Q: How does a binder grip a site where greasy side chains lie among exposed backbone groups and scattered charges, all of which must give up water to meet it?

A: It has to cover the nonpolar surface while finding partners for any polar groups it buries. Here a nanobody faces that problem on the strands and adjoining loop of large ribosomal subunit protein bL21 from Acidobacteriota. Every structure and outcome here is computed, and none is measured.

Q: The target sequence is: MTDYAIVQHGGKQYRVSPGDELNVERTERDLKAGDPLTFDHVMLISQGDDLRVGMPVVEGALVKTQVVNAHRGEKIIVFKKKRRKGYKRTQGHRQDYYRVRVESIEA

The starting nanobody is: QLQLVESGGGLVQAGGSMRLSCAASGFSDDYVIGWHRQAPGKQRELVAKIFRRRTDYDDSVKGRFTISRDNTKNTVYLQMNSLKVEDTAVYYCAAQEFVNDRIDMYWGQGTQVTVSS

Co-folded model of the target and the binder:
Amino acid sequence: MTDYAIVQHGGKQYRVSPGDELNVERTERDLKAGDPLTFDHVMLISQGDDLRVGMPVVEGALVKTQVVNAHRGEKIIVFKKKRRKGYKRTQGHRQDYYRVRVESIEA
Amino acid sequence: QLQLVESGGGLVQAGGSMRLSCAASGFSDDYVIGWHRQAPGKQRELVAKIFRRRTDYDDSVKGRFTISRDNTKNTVYLQMNSLKVEDTAVYYCAAQEFVNDRIDMYWGQGTQVTVSS
Repeated sequence: MTDYAIVQHGGKQYRVSPGDELNVERTERDLKAGDPLTFDHVMLISQGDDLRVGMPVVEGALVKTQVVNAHRGEKIIVFKKKRRKGYKRTQGHRQDYYRVRVESIEA
Repeated sequence: QLQLVESGGGLVQAGGSMRLSCAASGFSDDYVIGWHRQAPGKQRELVAKIFRRRTDYDDSVKGRFTISRDNTKNTVYLQMNSLKVEDTAVYYCAAQEFVNDRIDMYWGQGTQVTVSS
């Protein structure tokens, strides 16, 4: 039996449990390793026998995380493998991510 | 492709009662169903929700409104008693489905409730 929450963060939803690590879209600026990041749009919480469901959010619920690292600077990546054609489409990174570790589900 | 159709709205005098219905093409135990309302110039707000056997209400309607569901008819009701002019709004039925760790939300078209003094 594992406690979990479903959160909305940026344009995506994530299922998270304490101890998980995951990549999340950046909605915050300039976070670095060790900084806190809190999910405050919690849609569902399962803890023990208790299942709390929002419409759309569970009031007062938070999921606290800590940034493990930041995937900064992926805006432009030039790959020199062949280019023969001068393509710039090999980069394609438009979204920056934080790697976070989930610390707690607070309700 | 859940479809929701509200009915039961209209004009009612303050102190009166009205029952709204929300017929759905199908519900399961994994749906949270609720009623939202939007008064002129205000943001849409949750009024009441039901998930399985649990109900929750906005403080402004506690004791006056009751949400219930009939699974045999795929219908959710909002019984509104002791209506006030402040309850005037478009009322929307909404359903939120939790499938495969994704949350999808469906809305009806709304029904007008007008409470006259």

Numbering runs sequentially along each chain, without an antibody scheme, and edits are always in the binder. The first step puts tyrosine in place of Ile103, a CDR3 residue that touches target Ile6, Gln13 and Met43 and hydrogen-bonds to Gln13 through its backbone. Is that favourable or unfavourable for binding?

A: Unfavourable, by prediction, so the start remains the current lead. No reliable pose emerges; the larger ring may be hard to accommodate in this version of the binder.

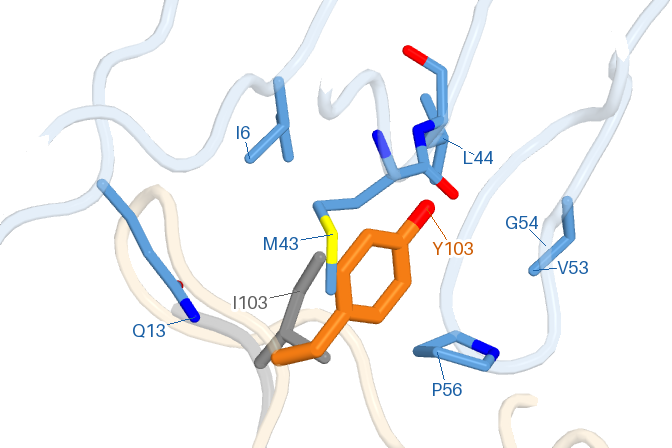
Tyrosine (orange) in place of Ile103 (gray), overlaid on the earlier pose, with target residues including Ile6, Gln13 and Met43 in blue. These views use one predicted model apiece and draw its polar contacts as dashes; the description keeps to bonds found in a majority of the models.

Q: Next is isoleucine in place of Phe98, which rests against target Leu44 and Val53 from CDR3. Should I worry about binding?

A: No, predicted binding is about unchanged, and phenylalanine stays. Isoleucine reaches the same residues, suggesting that an aromatic ring is optional. Binder His36 also gains a hydrogen bond to the target's Met55 backbone.

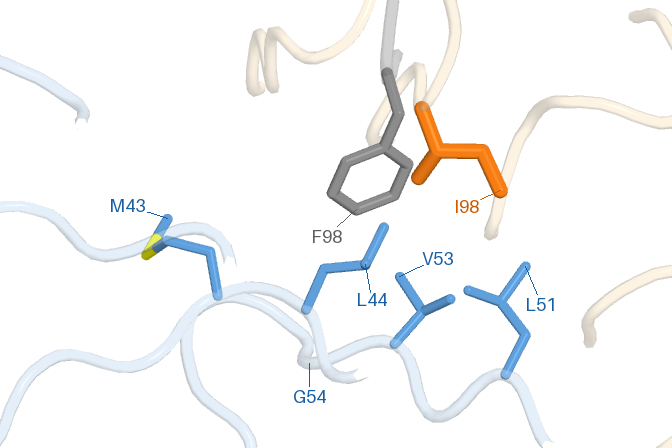
Isoleucine in place of Phe98, with target Leu44 and Val53.

Q: Which way does binding move with alanine in place of Gly34 in CDR1 and asparagine in place of Arg52 in CDR2? The originals graze target Met55 and Leu51, respectively.

A: Downward in the model, so both are dropped. The pose is uncertain, and neither edit can be blamed alone.

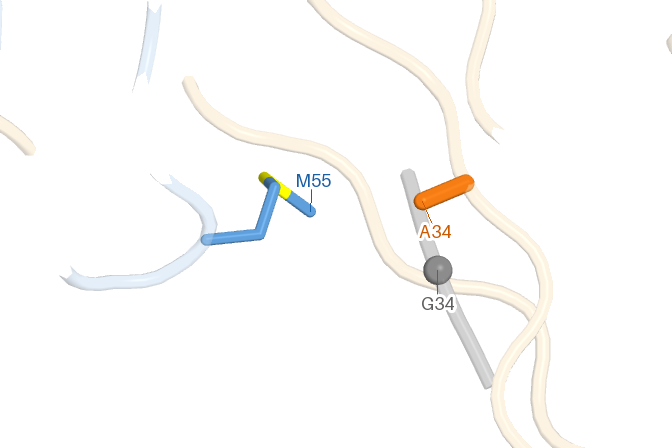
Alanine in place of Gly34, with target Met55.

Q: Take glycine in place of Ile33 and alanine in place of Gln96. In CDR1, Ile33 brushes target Met55; in CDR3, Gln96 hydrogen-bonds to the target's Gly54 backbone. Better, worse or the same?

A: Far better, as predicted, and this becomes the current lead. Gly33 still brushes Met55, while Ala96 only skims target Val53, Gly54 and Met55. Binder Met105 now reaches target Pro56, and binder Arg54 loses its hydrogen bond to the target's Leu51 backbone and approaches the like-charged target Arg52. Removing bulk may let the loops settle differently, but the credit belongs to the pair.

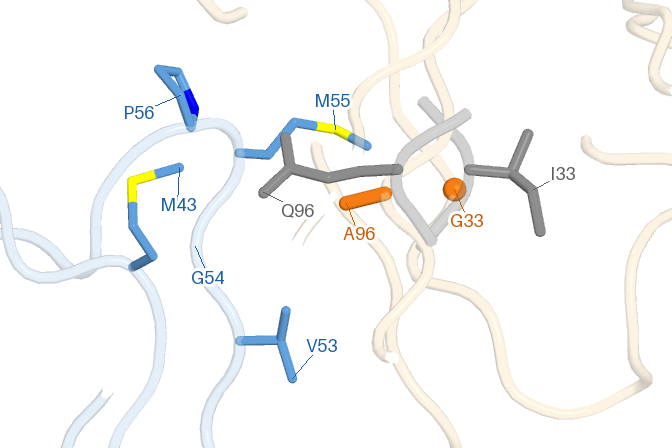
Alanine in place of Gln96 and glycine in place of Ile33, with target Val53, Gly54 and Met55.

Q: Lys49 in CDR2 lies against target Met55 and hydrogen-bonds to the Val53 backbone. Is serine in its place bad news?

A: No, the prediction is neutral, and lysine stays. Serine keeps the Met55 contact without the hydrogen bond, so that bond probably adds little.

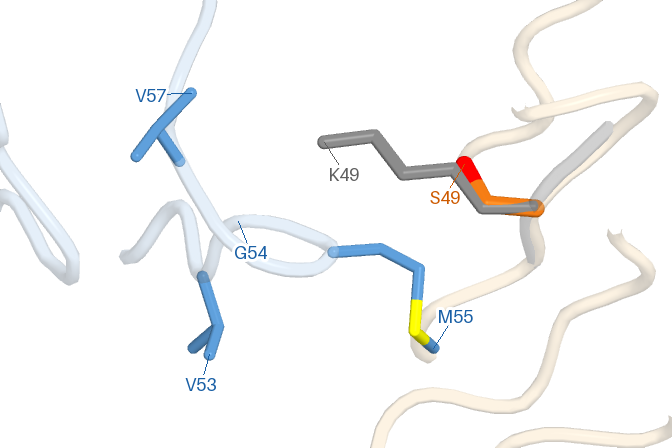
Serine in place of Lys49, with target Val53 and Met55.

Q: Ile103 now touches target Met43 and Leu44, keeping its backbone bond to Gln13. Does glutamate in its place hold on more tightly?

A: Seemingly not; the modelled grip loosens greatly, and the edit is discarded. No dependable pose results, but burying a charge among nonpolar residues is a likely cost.

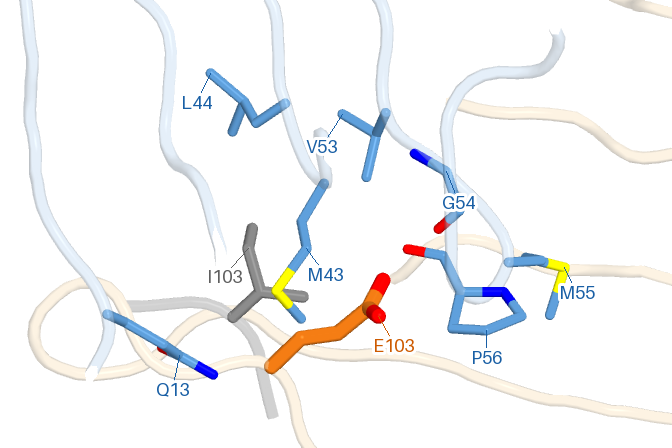
Glutamate in place of Ile103, with target Gln13, Met43 and Leu44.

Q: Is serine in place of Ala94, which sits against target Met55 from the base of CDR3, favourable or unfavourable?

A: Neither; it looks neutral in the model, and alanine stays. Serine hardly reaches Met55, so close contact from here seems dispensable.

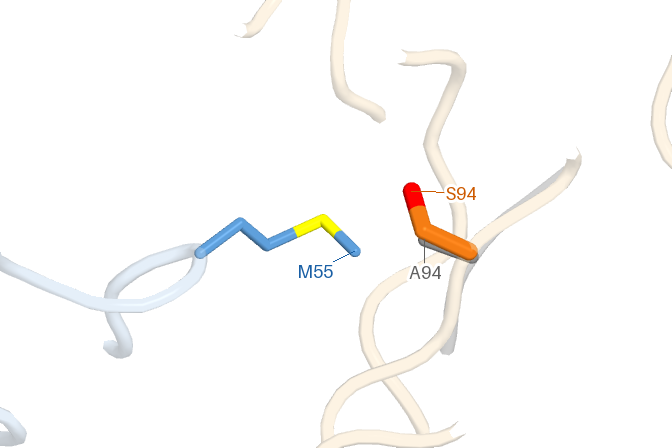
Serine in place of Ala94, with target Met55.

Q: Phe51 in CDR2 covers target Leu51 and Val53. Should tryptophan in its place worry me?

A: Yes, binding is predicted to worsen, so phenylalanine stays. Tryptophan covers the same pair, while binder Arg54 regains its bond to the target's Leu51 backbone and leaves target Arg52. These contacts do not explain the decline.

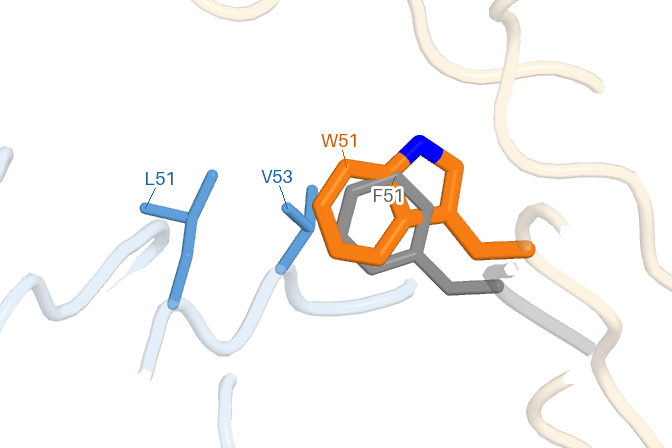
Tryptophan in place of Phe51, with target Leu51 and Val53.

Q: Where does binding go with proline in place of Met105, the CDR3 residue lying against target Met55 and Pro56?

A: Sharply downward, by prediction, and the current lead stands. Proline makes no lasting target contact. It probably costs both nonpolar packing and backbone freedom.

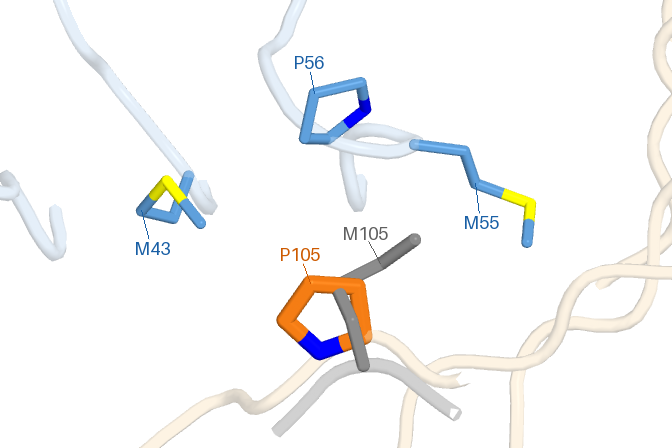
Proline in place of Met105, with target Met55 and Pro56.

Q: Val32 in CDR1 touches target Val53 and Met55. Is alanine in its place better, worse or the same?

A: Better in the model, making this the current lead. Alanine keeps only the Val53 contact, and binder Lys49 loses its bond to that residue's backbone. Lost contacts hardly explain a gain, though a smaller side chain may ease crowding.

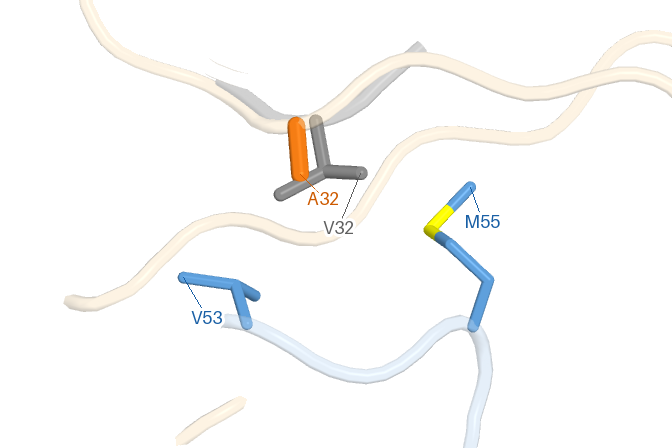
Alanine in place of Val32, with target Val53 and Met55.

Q: Is proline in place of Ala95, a CDR3 residue that just grazes target Met55, bad news?

A: Yes, predicted binding suffers, and alanine stays. Proline still grazes Met55, but binder His36 stops packing against it, perhaps because proline distorts the neighbouring backbone.

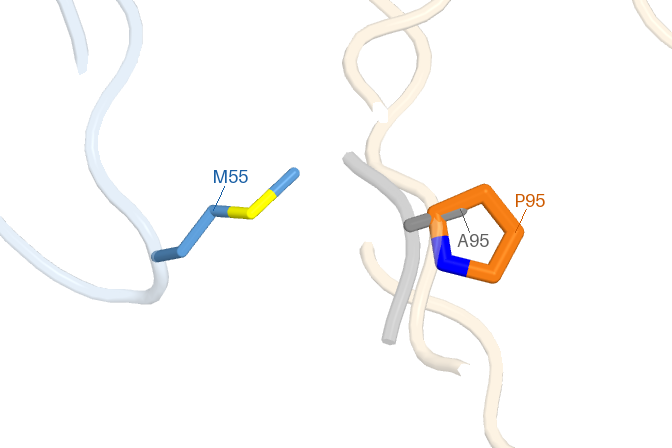
Proline in place of Ala95, with target Met55.

Q: Now comes phenylalanine in place of Lys49 with aspartate in place of Ala95. Lys49 leans on target Met55, which Ala95 scarcely meets. Is the hold tighter?

A: Seemingly not; the computed grip is far looser, and neither edit is kept. The pose is unresolved. Either the ring's bulk or a charge near Met55 could be responsible.

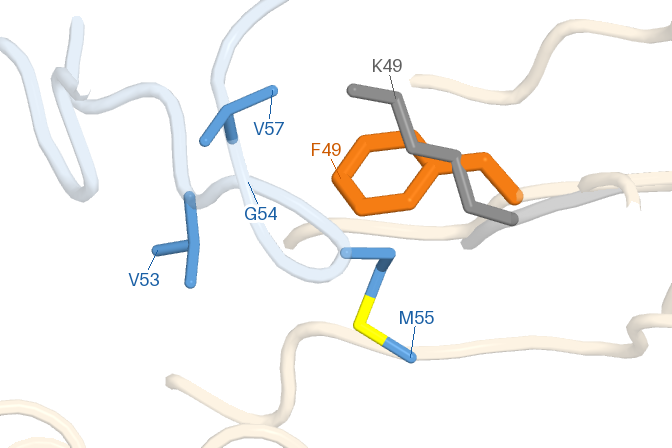
Phenylalanine in place of Lys49, overlaid on the earlier pose, with target Val53 and Met55.

Q: Is glutamate in place of Gly34, which lightly touches target Met55, favourable or unfavourable?

A: Strongly unfavourable, by prediction, so glycine stays. No trustworthy pose emerges; there may be no room for a long, charged side chain.

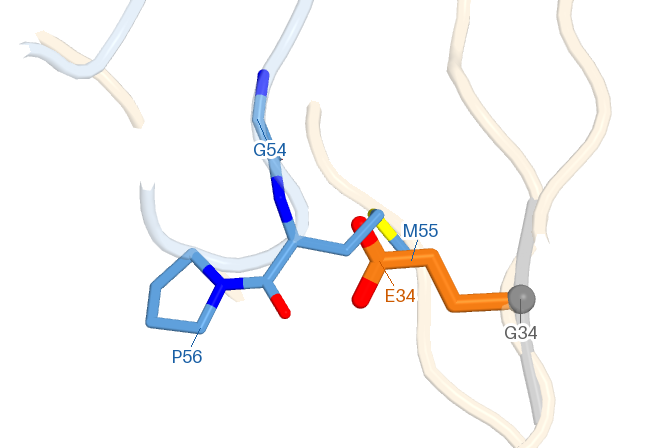
Glutamate in place of Gly34, overlaid on the earlier pose, with target Gly54, Met55 and Pro56.

Q: Phe98 now contacts target Tyr4, Ile6 and Leu44. Could tyrosine in its place wreck binding?

A: No, it seems to leave predicted binding alone, and is not adopted. Tyrosine hydrogen-bonds to Tyr4 and retains Ile6 and Leu44, while binder Arg54 parts from target Arg52. The new bond may merely repay the hydroxyl's lost water.

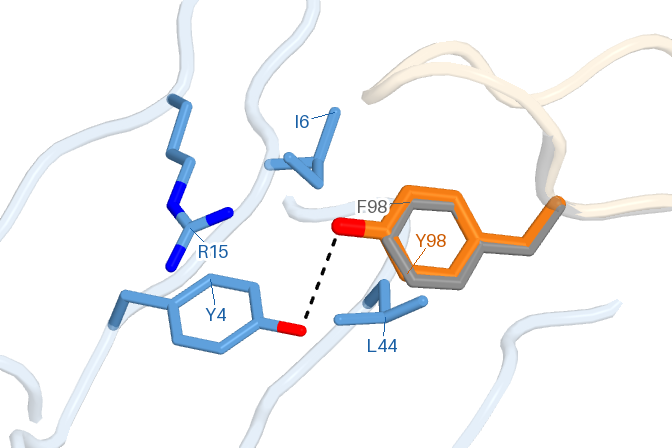
Tyrosine in place of Phe98, with target Tyr4, Ile6 and Leu44.

Q: In the current lead, Ile103 touches target Ile6, Met43 and Leu44, with its backbone bonded to Gln13. Which way does tyrosine in its place move binding now?

A: Upward in the model, and it joins the current lead. Tyrosine keeps the Gln13 bond, lies against target Met43, Val53, Gly54 and Pro56, and hydrogen-bonds to the Gly54 and Pro56 backbones. Binder Lys49 gains a salt bridge to target Glu59. Since the same edit is unfavourable in the starting design, the changes at binder positions 32, 33 and 96 presumably help the ring fit.

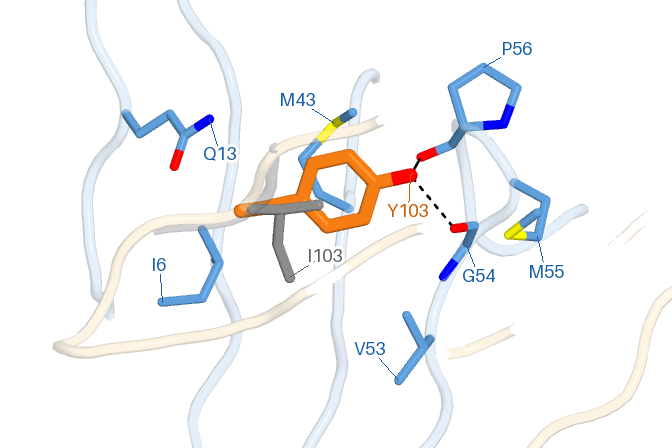
Tyrosine in place of Ile103, with target Met43, Gly54 and Pro56.

Q: On this background, is isoleucine in place of Phe98, still touching target Tyr4, Ile6 and Leu44, better, worse or the same?

A: About the same, by prediction, so phenylalanine remains. Isoleucine keeps Ile6 and Leu44, suggesting that Tyr4 contributes little.

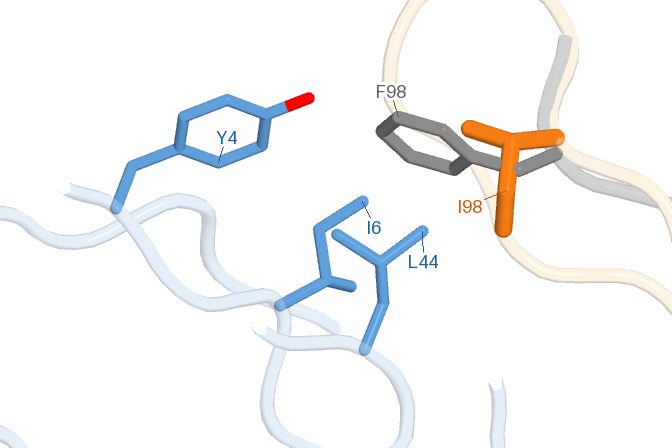
Isoleucine in place of Phe98, with target Tyr4, Ile6 and Leu44.

Q: Gly34 still only skims target Met55. Is arginine in its place bad news?

A: Yes, modelled binding suffers badly, and glycine stays. The variant has no well-defined pose. With both charges faring poorly, and alanine part of an unfavourable pair, limited space is the likely explanation.

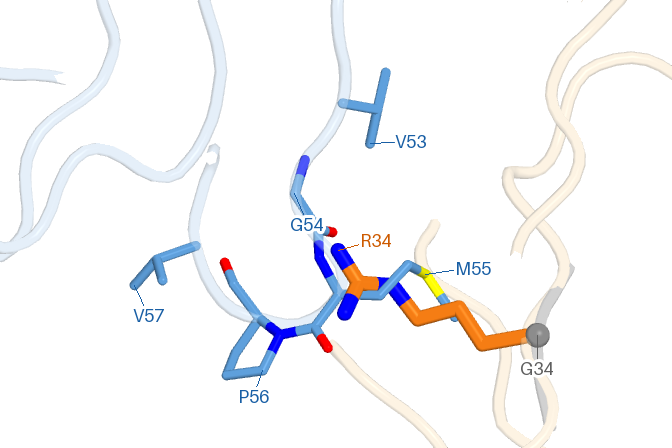
Arginine in place of Gly34, overlaid on the earlier pose, with target Val53 through Val57.

Q: Does tryptophan in place of Gly33, also in faint contact with target Met55, tighten the hold?

A: Seemingly not; the predicted grip stays similar, and glycine is retained. Tryptophan barely reaches Met55. Binder Ala32 gains contact with it, but the salt bridge to target Glu59 goes, as does packing of binder Arg54 on target Arg52 and binder Tyr103 on target Val53. This side chain may point largely away from the interface.

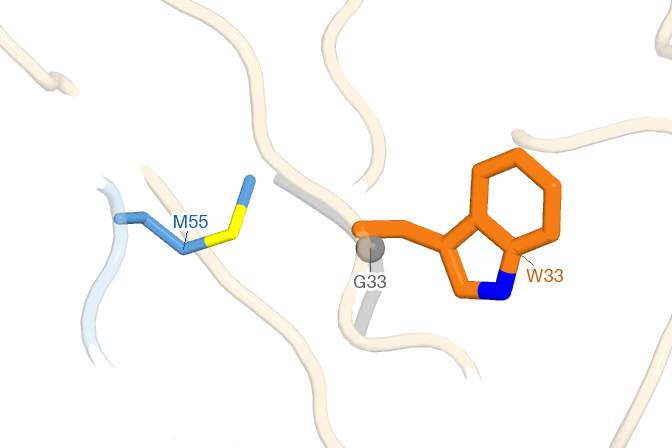
Tryptophan in place of Gly33, with target Met55.

Q: Consider leucine in place of both Ala96 and Tyr103. Ala96 skims target Val53, Gly54 and Met55; Tyr103 touches target Met43 and Val53 and bonds to Gln13, Gly54 and Pro56. Favourable or unfavourable?

A: Unfavourable in the model, so neither is kept. Leu96 meets Val53, while Leu103 contacts target Ile6, Met43 and Leu44 and keeps only the Gln13 bond. Binder Arg102 gains contact with Gln13, but binder Phe98 leaves target Tyr4, and the salt bridges to target Glu59 and Arg15 vanish. Lost polar contacts may explain the drop, though the edits cannot be separated.

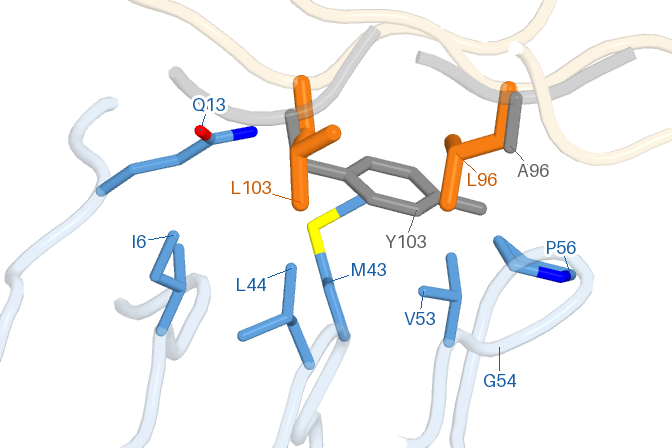
Leucine in place of Tyr103 and Ala96, with target Ile6, Met43, Leu44 and Val53.

Q: Which design comes out best overall?

A: The one carrying Ala32, Gly33, Ala96 and Tyr103, predicted to bind far better than the start. Its sequence is: QLQLVESGGGLVQAGGSMRLSCAASGFSDDYAGGWHRQAPGKQRELVAKIFRRRTDYDDSVKGRFTISRDNTKNTVYLQMNSLKVEDTAVYYCAAAEFVNDRYDMYWGQGTQVTVSS

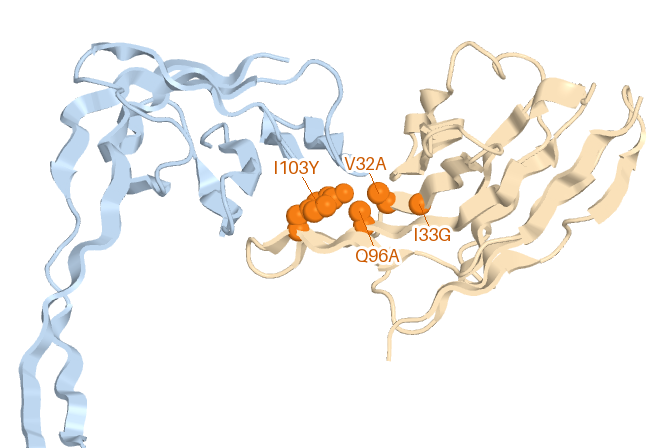
The whole final complex, with the target pale blue, the binder pale orange and side chains that differ from the start as orange spheres.

Q: What does this target want from a binder?

A: The predictions favour a nonpolar core with polar anchors. Binder His36, Lys49 and Met105 surround target Met55. A small alanine at binder position 32 meets target Val53, and phenylalanine suits position 51 better than tryptophan. Position 98 covers target Ile6 and Leu44 about equally well with phenylalanine, tyrosine or isoleucine. At 103, tyrosine combines packing with hydrogen bonds to the target's loop backbone, although its advantage appears only after the edits at 32, 33 and 96. Binder Lys49, Arg54 and Asp101 form salt bridges with target Glu59, Asp50 and Arg15, respectively.

The predictions argue against replacing binder Gly34, putting glutamate at 103, or putting proline at 95 or 105. They also favour judging each side chain together with its neighbours, since the same edit can hurt one design and help another.